Student: What is the target?

Tutor: A ubiquitin-like domain-containing protein from Paramecium sonneborni, possibly just one domain of it.

Student: And the site?

Tutor: A surface formed by beta strands and a neighbouring helix. Every structure and binding verdict here comes from computation, not experiment.

Student: The target sequence is: MNQNITLLISCQEKGKIYNIEIDADSLVEELIAEFTELLNASNQSVSFLYHQRRLEPKQSFRSQGVVKGSQLELILKHHGGYIIFNQNE

The starting binder is a nanobody: QVQLVESVGGLVQPGDSLRLSCAASGPIVFVGLKAWFRQVPGKEREFVSHINVDGRADYADSVEGRFTISRDSAKRTVYLQMNTLAPEDTAAYYCAATLEYDEDPYRSEGFSSWGQGTLVTVSS

Structure prediction before any mutation:
Amino acid sequence: MNQNITLLISCQEKGKIYNIEIDADSLVEELIAEFTELLNASNQSVSFLYHQRRLEPKQSFRSQGVVKGSQLELILKHHGGYIIFNQNE
Amino acid sequence: QVQLVESVGGLVQPGDSLRLSCAASGPIVFVGLKAWFRQVPGKEREFVSHINVDGRADYADSVEGRFTISRDSAKRTVYLQMNTLAPEDTAAYYCAATLEYDEDPYRSEGFSSWGQGTLVTVSS
């Protein structure tokens, strides 16, 4: 219940920084799914780096050492091609 | 997109109170910057209140002292307590959210997710 942590998430490809609060016991894949939808990135893979290490989707933020005020990097990779920035494409 | 769902508004008398709620639907368990805006037909949406990730709130001058924004992180819900309502508060009230750090939290353009709106009518 009161396991919420605040995160700053930078996405260089979109030129955006996000500020969120999430349950530290949530699995990373839950955030991956939400950001995939938010960014309309269904043809891409979303992953998060913490201290330059990829967070494992099937593990929680807390179990991987993510704490309140942590900064993550959001990485987009295009399946079989290059990354395309778009507003509706 | 995060889906936002406002509570049912209502018809009230001047001086009455009403509490609006806004919950995020879907599997997401995170909270970004949340706001309330309102709109009288034929006018632009106007800022009412916002609450940031750290729980700091701000208000439009026209509602400060009468309205209170709050949140319940466990329920992923934001509230607007509206006290001492007057006919000029009659409007459609919209819940809004953004996860983006450097958007303007006082302008509707700074918000990427919106509820469908709920009507609050204060009779004269």
């Amino acid at each position: 219940m009161n396991q919420n942590i605040t995160l700053l998430i930078s996405c260089q490809e979109k030129g955006k920084i996000y500020n969120i609060e999430i349950d530290a016991d949530s699995l990373v894949e839950e955030l991956i799914a939400e950001f995939t939808e938010l960014l309309n990135a269904s043809n891409q893979s979303v992953s998060f780096l913490y201290h330059q290490r990829r967070l494992e989707p099937k593990q929680s933020f807390r179990s991987q050492g993510v704490v309140k005020g942590s900064q993550l990097e959001l990485i987009l990779k295009h399946h079989g091609g290059y990354i395309i920035f778009n507003q509706n494409e | 997109q995060v889906q936002l769902v406002e509570s049912v508004g209502g018809l009230v008398q001047p001086g009455d109170s009403l509490r609006l709620s806004c919950a995020a639907s879907g599997p997401i368990v995170f909270v970004g910057l949340k706001a309330w805006f309102r709109q009288v037909p034929g006018k632009e949406r106007e800022f009412v209140s916002h609450i940031n990730v750290d729980g700091r709130a701000d208000y439009a001058d026209s509602v400060e002292g009468r309205f209170t924004i709050s949140r319940d992180s466990a329920k992923r819900t934001v509230y607007l307590q509206m006290n001492t309502l007057a006919p000029e508060d009659t409007a459609a009230y919209y819940c809004a959210a953004t996860l983006e750090y450097d958007e303007d939290p006082y302008r509707s353009e700074g918000f990427s997710s919106w509820g469908q709106g709920t009507l609050v009518t204060v009779s004269s």

I number each chain sequentially, without an antibody scheme, and call the best design so far the template. The starting one has no reliable pose, so no contacts can be assigned. True or false: L99F/Y101F, in its CDR3, would outperform it.

Tutor: False, the two are predicted to tie. The mutant finds no dependable pose either, so the template stays.

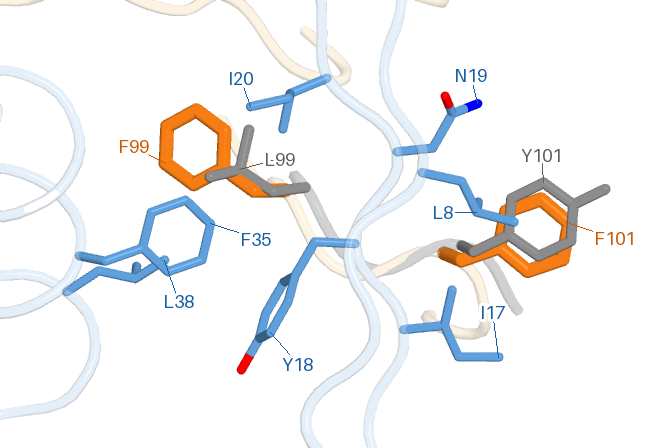
L99F/Y101F near target Ile17, Tyr18 and Leu38, with old side chains gray, new ones orange and target residues blue. Throughout, dashed lines are the polar contacts of just the one model drawn; the discussion ignores those that don't recur across predictions.

Student: Binder Val29 and Phe30, in CDR1, also lack defined contacts. How would you characterise V29K/F30I?

Tutor: Improved binding is predicted, and this becomes the template. A pose emerges, with Lys29 making a backbone hydrogen bond to target Glu34, and Ile30 packing against target Ile20, Ile22 and Glu34. Isoleucine may fit between strand and helix while lysine suits the acidic surroundings, but their contributions can't be separated.

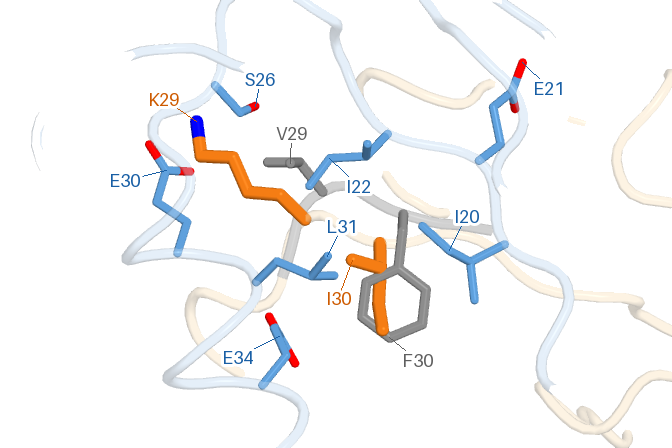
V29K/F30I beside target Ile20, Ile22, Glu30 and Glu34.

Student: Binder Val53, in CDR2, rests on target Asn19 and Ile20. Binder Leu99 pairs backbones with Asn19 and touches Ile20 and Leu38. Would V53K/L99Q help or hurt?

Tutor: Hurt badly, the prediction says, and the pose is no longer reliable. Both changes put polar groups against hydrophobic Ile20, so either could be responsible.

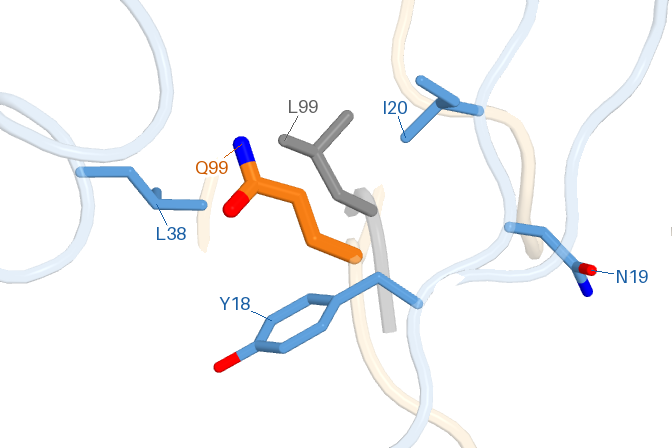
L99Q with target Tyr18, Asn19, Ile20 and Leu38.

Student: Binder Val31 has a backbone-to-backbone hydrogen bond with target Glu21, while binder Thr98 has no lasting contact. How does V31Q/T98V compare with the template?

Tutor: It is predicted to bind far more tightly, and takes over. Gln31 keeps that bond, and Val98 makes no steady contact. Binder Ile30 gains a backbone hydrogen bond to target Glu34 and binder Val53 reaches Glu21, while binder Glu100 leaves target Lys16. The loops may sit better, though neither change can claim the credit.

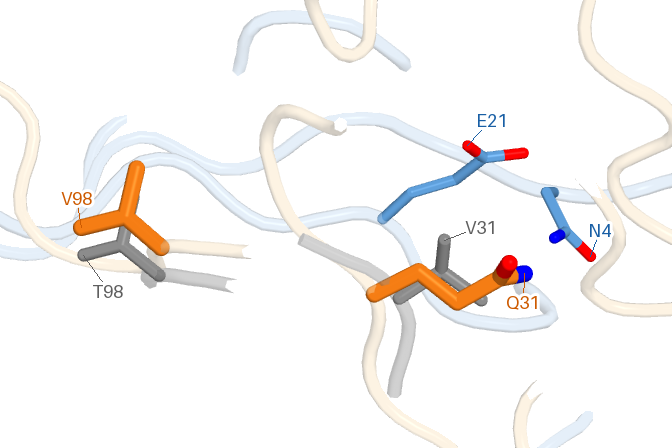
V31Q/T98V with target Asn4 and Glu21.

Student: Binder Ile30 holds target Ile20, Ile22 and Glu34, and binder Asp54 only grazes target Thr6 and Lys68. Does the nanobody bind better with I30K/D54Q?

Tutor: No, far worse by prediction, with no trustworthy pose. Burying a charge among isoleucines is the likely cost, though D54Q may contribute.

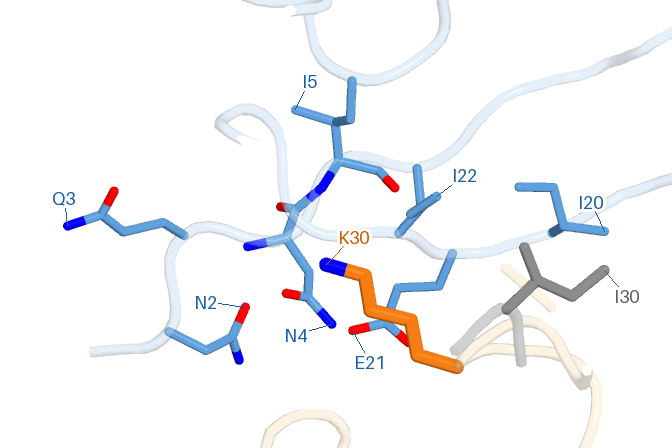
I30K laid onto the template's pose, near target Ile20, Glu21 and Ile22.

Student: Back to binder Leu99, which bonds to target Asn19 and packs on Ile20 and Leu38. Is L99W predicted to bind more strongly?

Tutor: No, it appears to bind more weakly. Tryptophan keeps the same partners, so the contacts don't explain it. Its large ring may be an awkward fit.

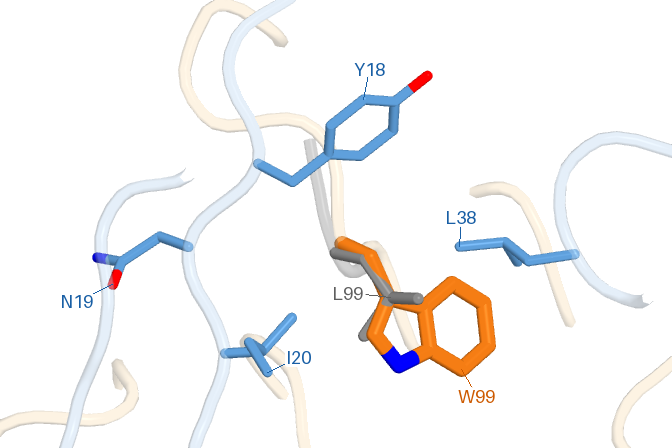
L99W among target Tyr18, Asn19, Ile20 and Leu38.

Student: Binder Ile30 and Leu99 both lean on target Ile20, and reach the helix at Glu34 and Leu38 respectively. True or false: I30L/L99G would outperform the template.

Tutor: False, it is expected to underperform by a wide margin, with no credible pose. Glycine removes a side chain and loosens the backbone, while leucine reshapes the neighbouring contact, plausibly undermining the hydrophobic centre from both sides.

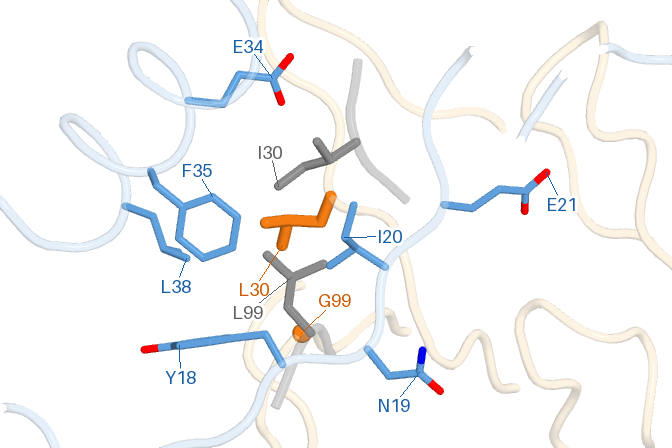
I30L/L99G laid onto the template's pose, by target Ile20, Glu34 and Leu38.

Student: Binder Tyr101 pairs backbones with target Ile17 and packs on Leu8, Ile17 and Asn19. Ile30 still has Ile20, Ile22 and Glu34. What is the outcome of I30N/Y101L?

Tutor: Severely impaired binding is predicted. Asn30 hydrogen-bonds to target Glu34 but gives up Ile22, and Leu101 keeps its backbone bond but loses Leu8. An added polar bond apparently can't repay the lost hydrophobic packing.

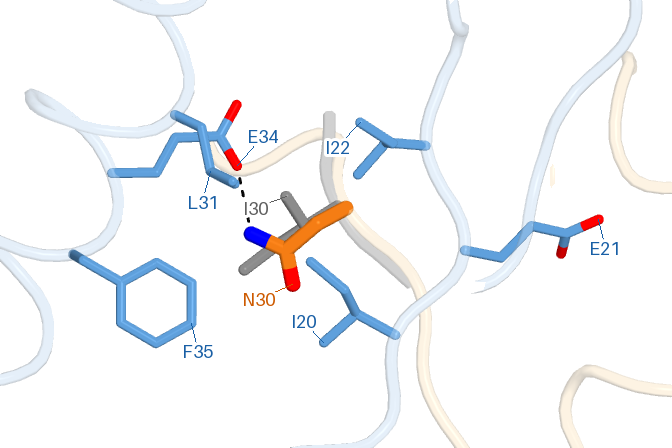
I30N with target Ile20, Ile22 and Glu34.

Student: Binder Gln31 holds target Glu21 through the backbone. Would Q31Y help or hurt?

Tutor: Hurt, according to the model. The backbone bond survives, and binder Lys29 even gains packing on target Glu34, so the contacts offer no clear reason.

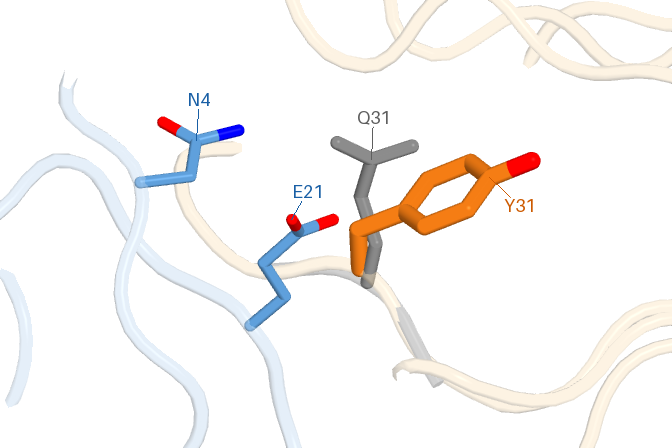
Q31Y beside target Asn4 and Glu21.

Student: And L99V, replacing the leucine that meets target Asn19, Ile20 and Leu38? How does that mutant bind?

Tutor: About as well as the template, by prediction, so it isn't adopted. Valine retains those contacts and adds target Tyr18, while binder Ile30 loses Ile22. A modest aliphatic side chain seems sufficient here.

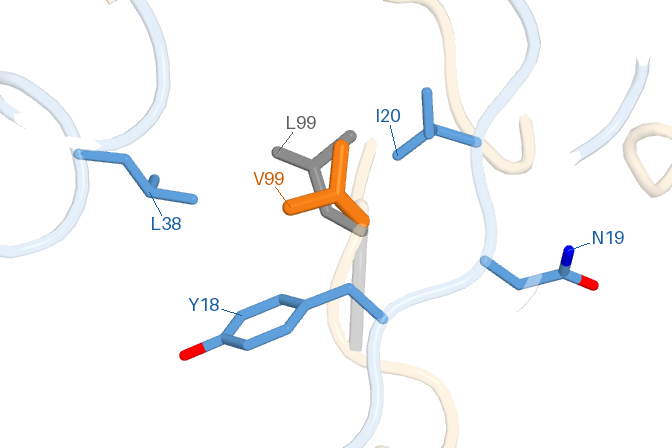
L99V with target Tyr18, Asn19, Ile20 and Leu38.

Student: Binder Ile28 lies against target Glu34. Is binding better with I28S?

Tutor: Yes, it is predicted to be better, and this is the new template. Ser28 hydrogen-bonds to Glu34, although binder Ile30 loses its backbone bond there. A small hydroxyl probably suits a carboxylate better than a hydrocarbon does.

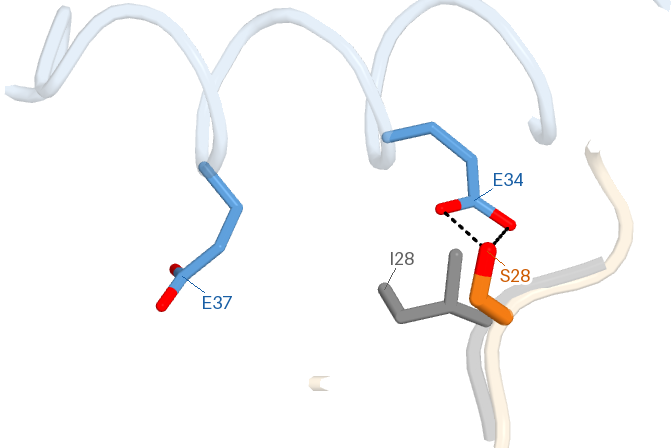
I28S near target Glu34 and Glu37.

Student: In this template, binder Asp54 hydrogen-bonds to target Thr6. Is D54E predicted to bind more strongly?

Tutor: No, it appears comparable, and Asp54 stays. The longer glutamate keeps the bond, packs on Thr6 and forms a salt bridge with target Lys68. Such a bridge may earn little because water competes for both charges.

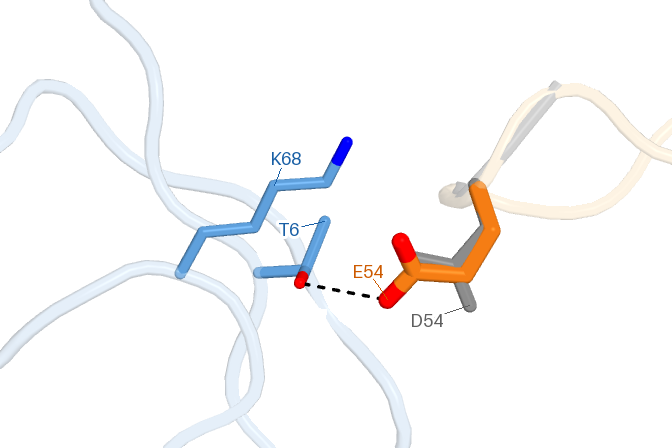
D54E with target Thr6 and Lys68.

Student: Binder Ile30 still packs on target Ile20, Ile22 and Glu34. True or false: I30L alone would outperform the template.

Tutor: False, it is predicted to fall far short. Leucine loses Ile22, and binder Gln31 loses a hydrogen bond and packing it now has with target Glu21. The two side chains are isomers, so shape seems to matter: isoleucine branches nearer the backbone, which may seat this part of the loop.

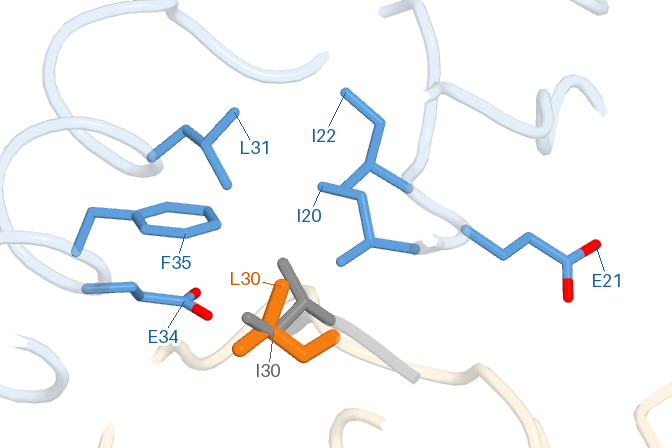
I30L among target Ile20, Glu21, Ile22 and Glu34.

Student: Binder Lys29 has a salt bridge to target Glu30 and a backbone bond to Glu34. Binder Tyr101 covers target Leu8, Ile17, Tyr18 and Asn19. How would you characterise K29P/Y101M?

Tutor: Impaired binding is expected. Pro29 packs on target Ile22 and Glu34 but, lacking both charge and a backbone NH, makes neither bond. Met101 loses only Tyr18. Binder Gln31 also loosens its hold on target Glu21, and a new salt bridge from binder Asp102 to target Lys16 doesn't rescue the mutant. Proline is a plausible culprit, but isn't tested alone.

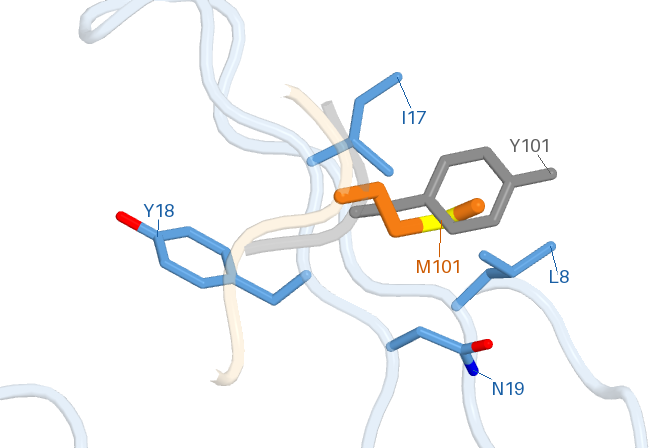
Y101M against target Leu8, Ile17, Tyr18 and Asn19.

Student: Binder Asp102 just brushes target Gly15, Lys16 and Ile17, and Ile30 sits on Ile20, Ile22 and Glu34. Would I30L/D102T help or hurt?

Tutor: Hurt, in the prediction. Leu30 touches target Glu34 and Phe35 but neither isoleucine, and Thr102 has no steady partner. Binder Tyr101 loses target Leu8, Tyr18 and Asn19, while binder Glu100 gains a salt bridge to Lys16. Again, leucine seems unable to sit as isoleucine does.

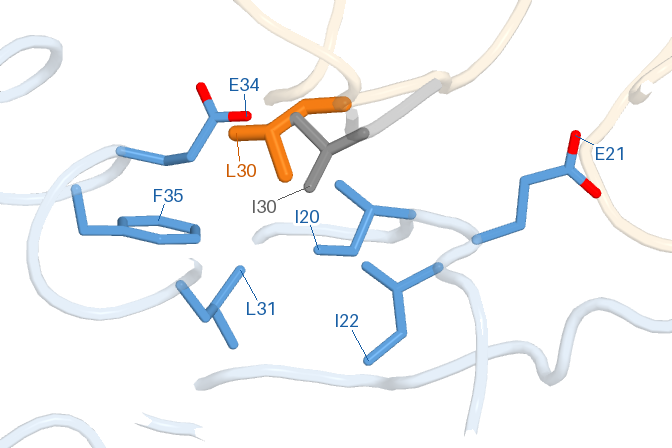
I30L with target Ile20, Ile22, Glu34 and Phe35.

Student: Binder Glu100 packs on target Tyr18, and Tyr101 spans Leu8 and Ile17 through Asn19. How does E100A/Y101N compare with the template?

Tutor: It is modelled as binding far more weakly. Ala100 still touches Tyr18, but Asn101 retains only Ile17, backbone bond included. Binder Ile30 picks up target Leu31, while Gln31 stops packing on Glu21. The smaller side chains probably cover too little of the strand, though the lost charge could matter too.

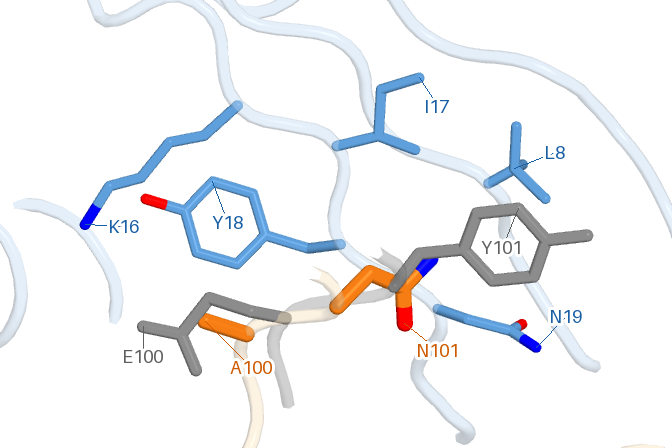
E100A/Y101N near target Leu8, Lys16, Ile17 and Tyr18.

Student: Binder Ser28 and Lys29 both hydrogen-bond to target Glu34, and the lysine pairs with Glu30. Is binding better with S28R/K29R?

Tutor: No, it is predicted to be worse. Arg28 only skims target Glu34 and Leu38, and Arg29 keeps the backbone bond without the salt bridge. Binder Ile30 regains its backbone bond to Glu34, but extra positive charge seems a poor substitute for well-placed side chains.

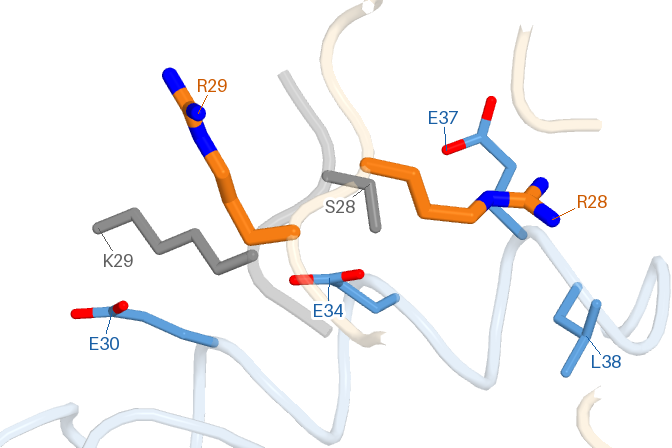
S28R/K29R facing target Glu30, Glu34, Glu37 and Leu38.

Student: Binder Asn52 and Tyr106 have no stable target contacts. Is N52D/Y106T predicted to bind more strongly?

Tutor: Yes, it appears to, and it becomes the template. Neither new residue makes steady contact. Binder Glu100 gains packing and a salt bridge with target Lys16, while Tyr101 loses Leu8 and Tyr18, and Gln31 drops a hydrogen bond to Glu21. The effect is presumably indirect. That bridge also appears in the unsuccessful I30L/D102T mutant, so it is no full explanation.

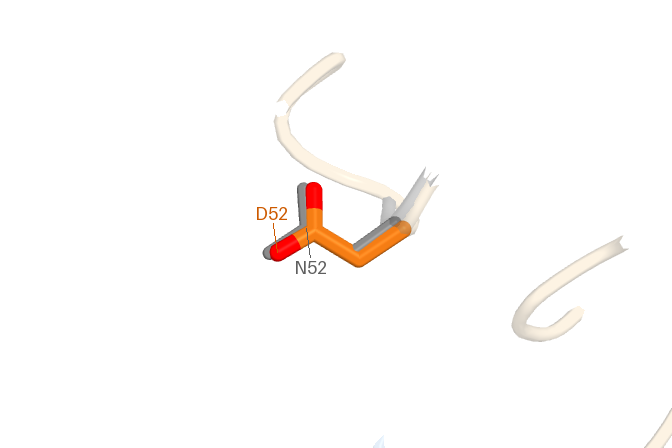
N52D, with no target residue close enough to be drawn.

Student: Which design is best overall?

Tutor: That one, carrying I28S/V29K/F30I/V31Q/N52D/T98V/Y106T. It has a confident modelled interface and is predicted to bind far better than the start.

Its sequence is: QVQLVESVGGLVQPGDSLRLSCAASGPSKIQGLKAWFRQVPGKEREFVSHIDVDGRADYADSVEGRFTISRDSAKRTVYLQMNTLAPEDTAAYYCAAVLEYDEDPTRSEGFSSWGQGTLVTVSS

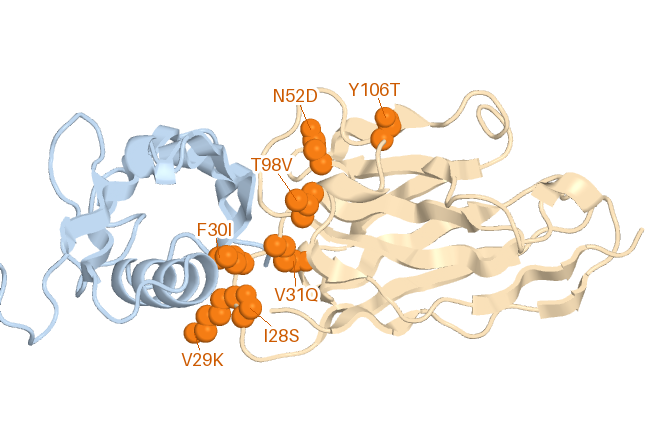
The final complex, with the target pale blue, the binder pale orange and side chains that differ from the start as orange spheres.

Student: So what does this target want from a binder?

Tutor: The predictions favor backbone pairing along the target's strand, with binder positions 101, 99 and 31 meeting Ile17, Asn19 and Glu21. Around target Ile20 they favor aliphatic packing: isoleucine specifically at binder 30, leucine or valine at 99, and the retained Val53. Tyrosine at 101 is never bettered, though it is only changed alongside other residues.

At the edges, they favor polar partners. Binder Ser28 and Lys29 meet the helix's Glu34 and Glu30, and binder Glu100 meets Lys16. Framework Arg71 and Ser73 also engage target Glu21, although neither is varied.

They disfavor leucine at binder 30, tryptophan at 99 and tyrosine at 31. Judging from combined changes, it also seems best to avoid polar residues in the hydrophobic centre, glycine at 99, proline at 29, and arginines at 28 and 29. An extra contact alone is no promise of better predicted binding.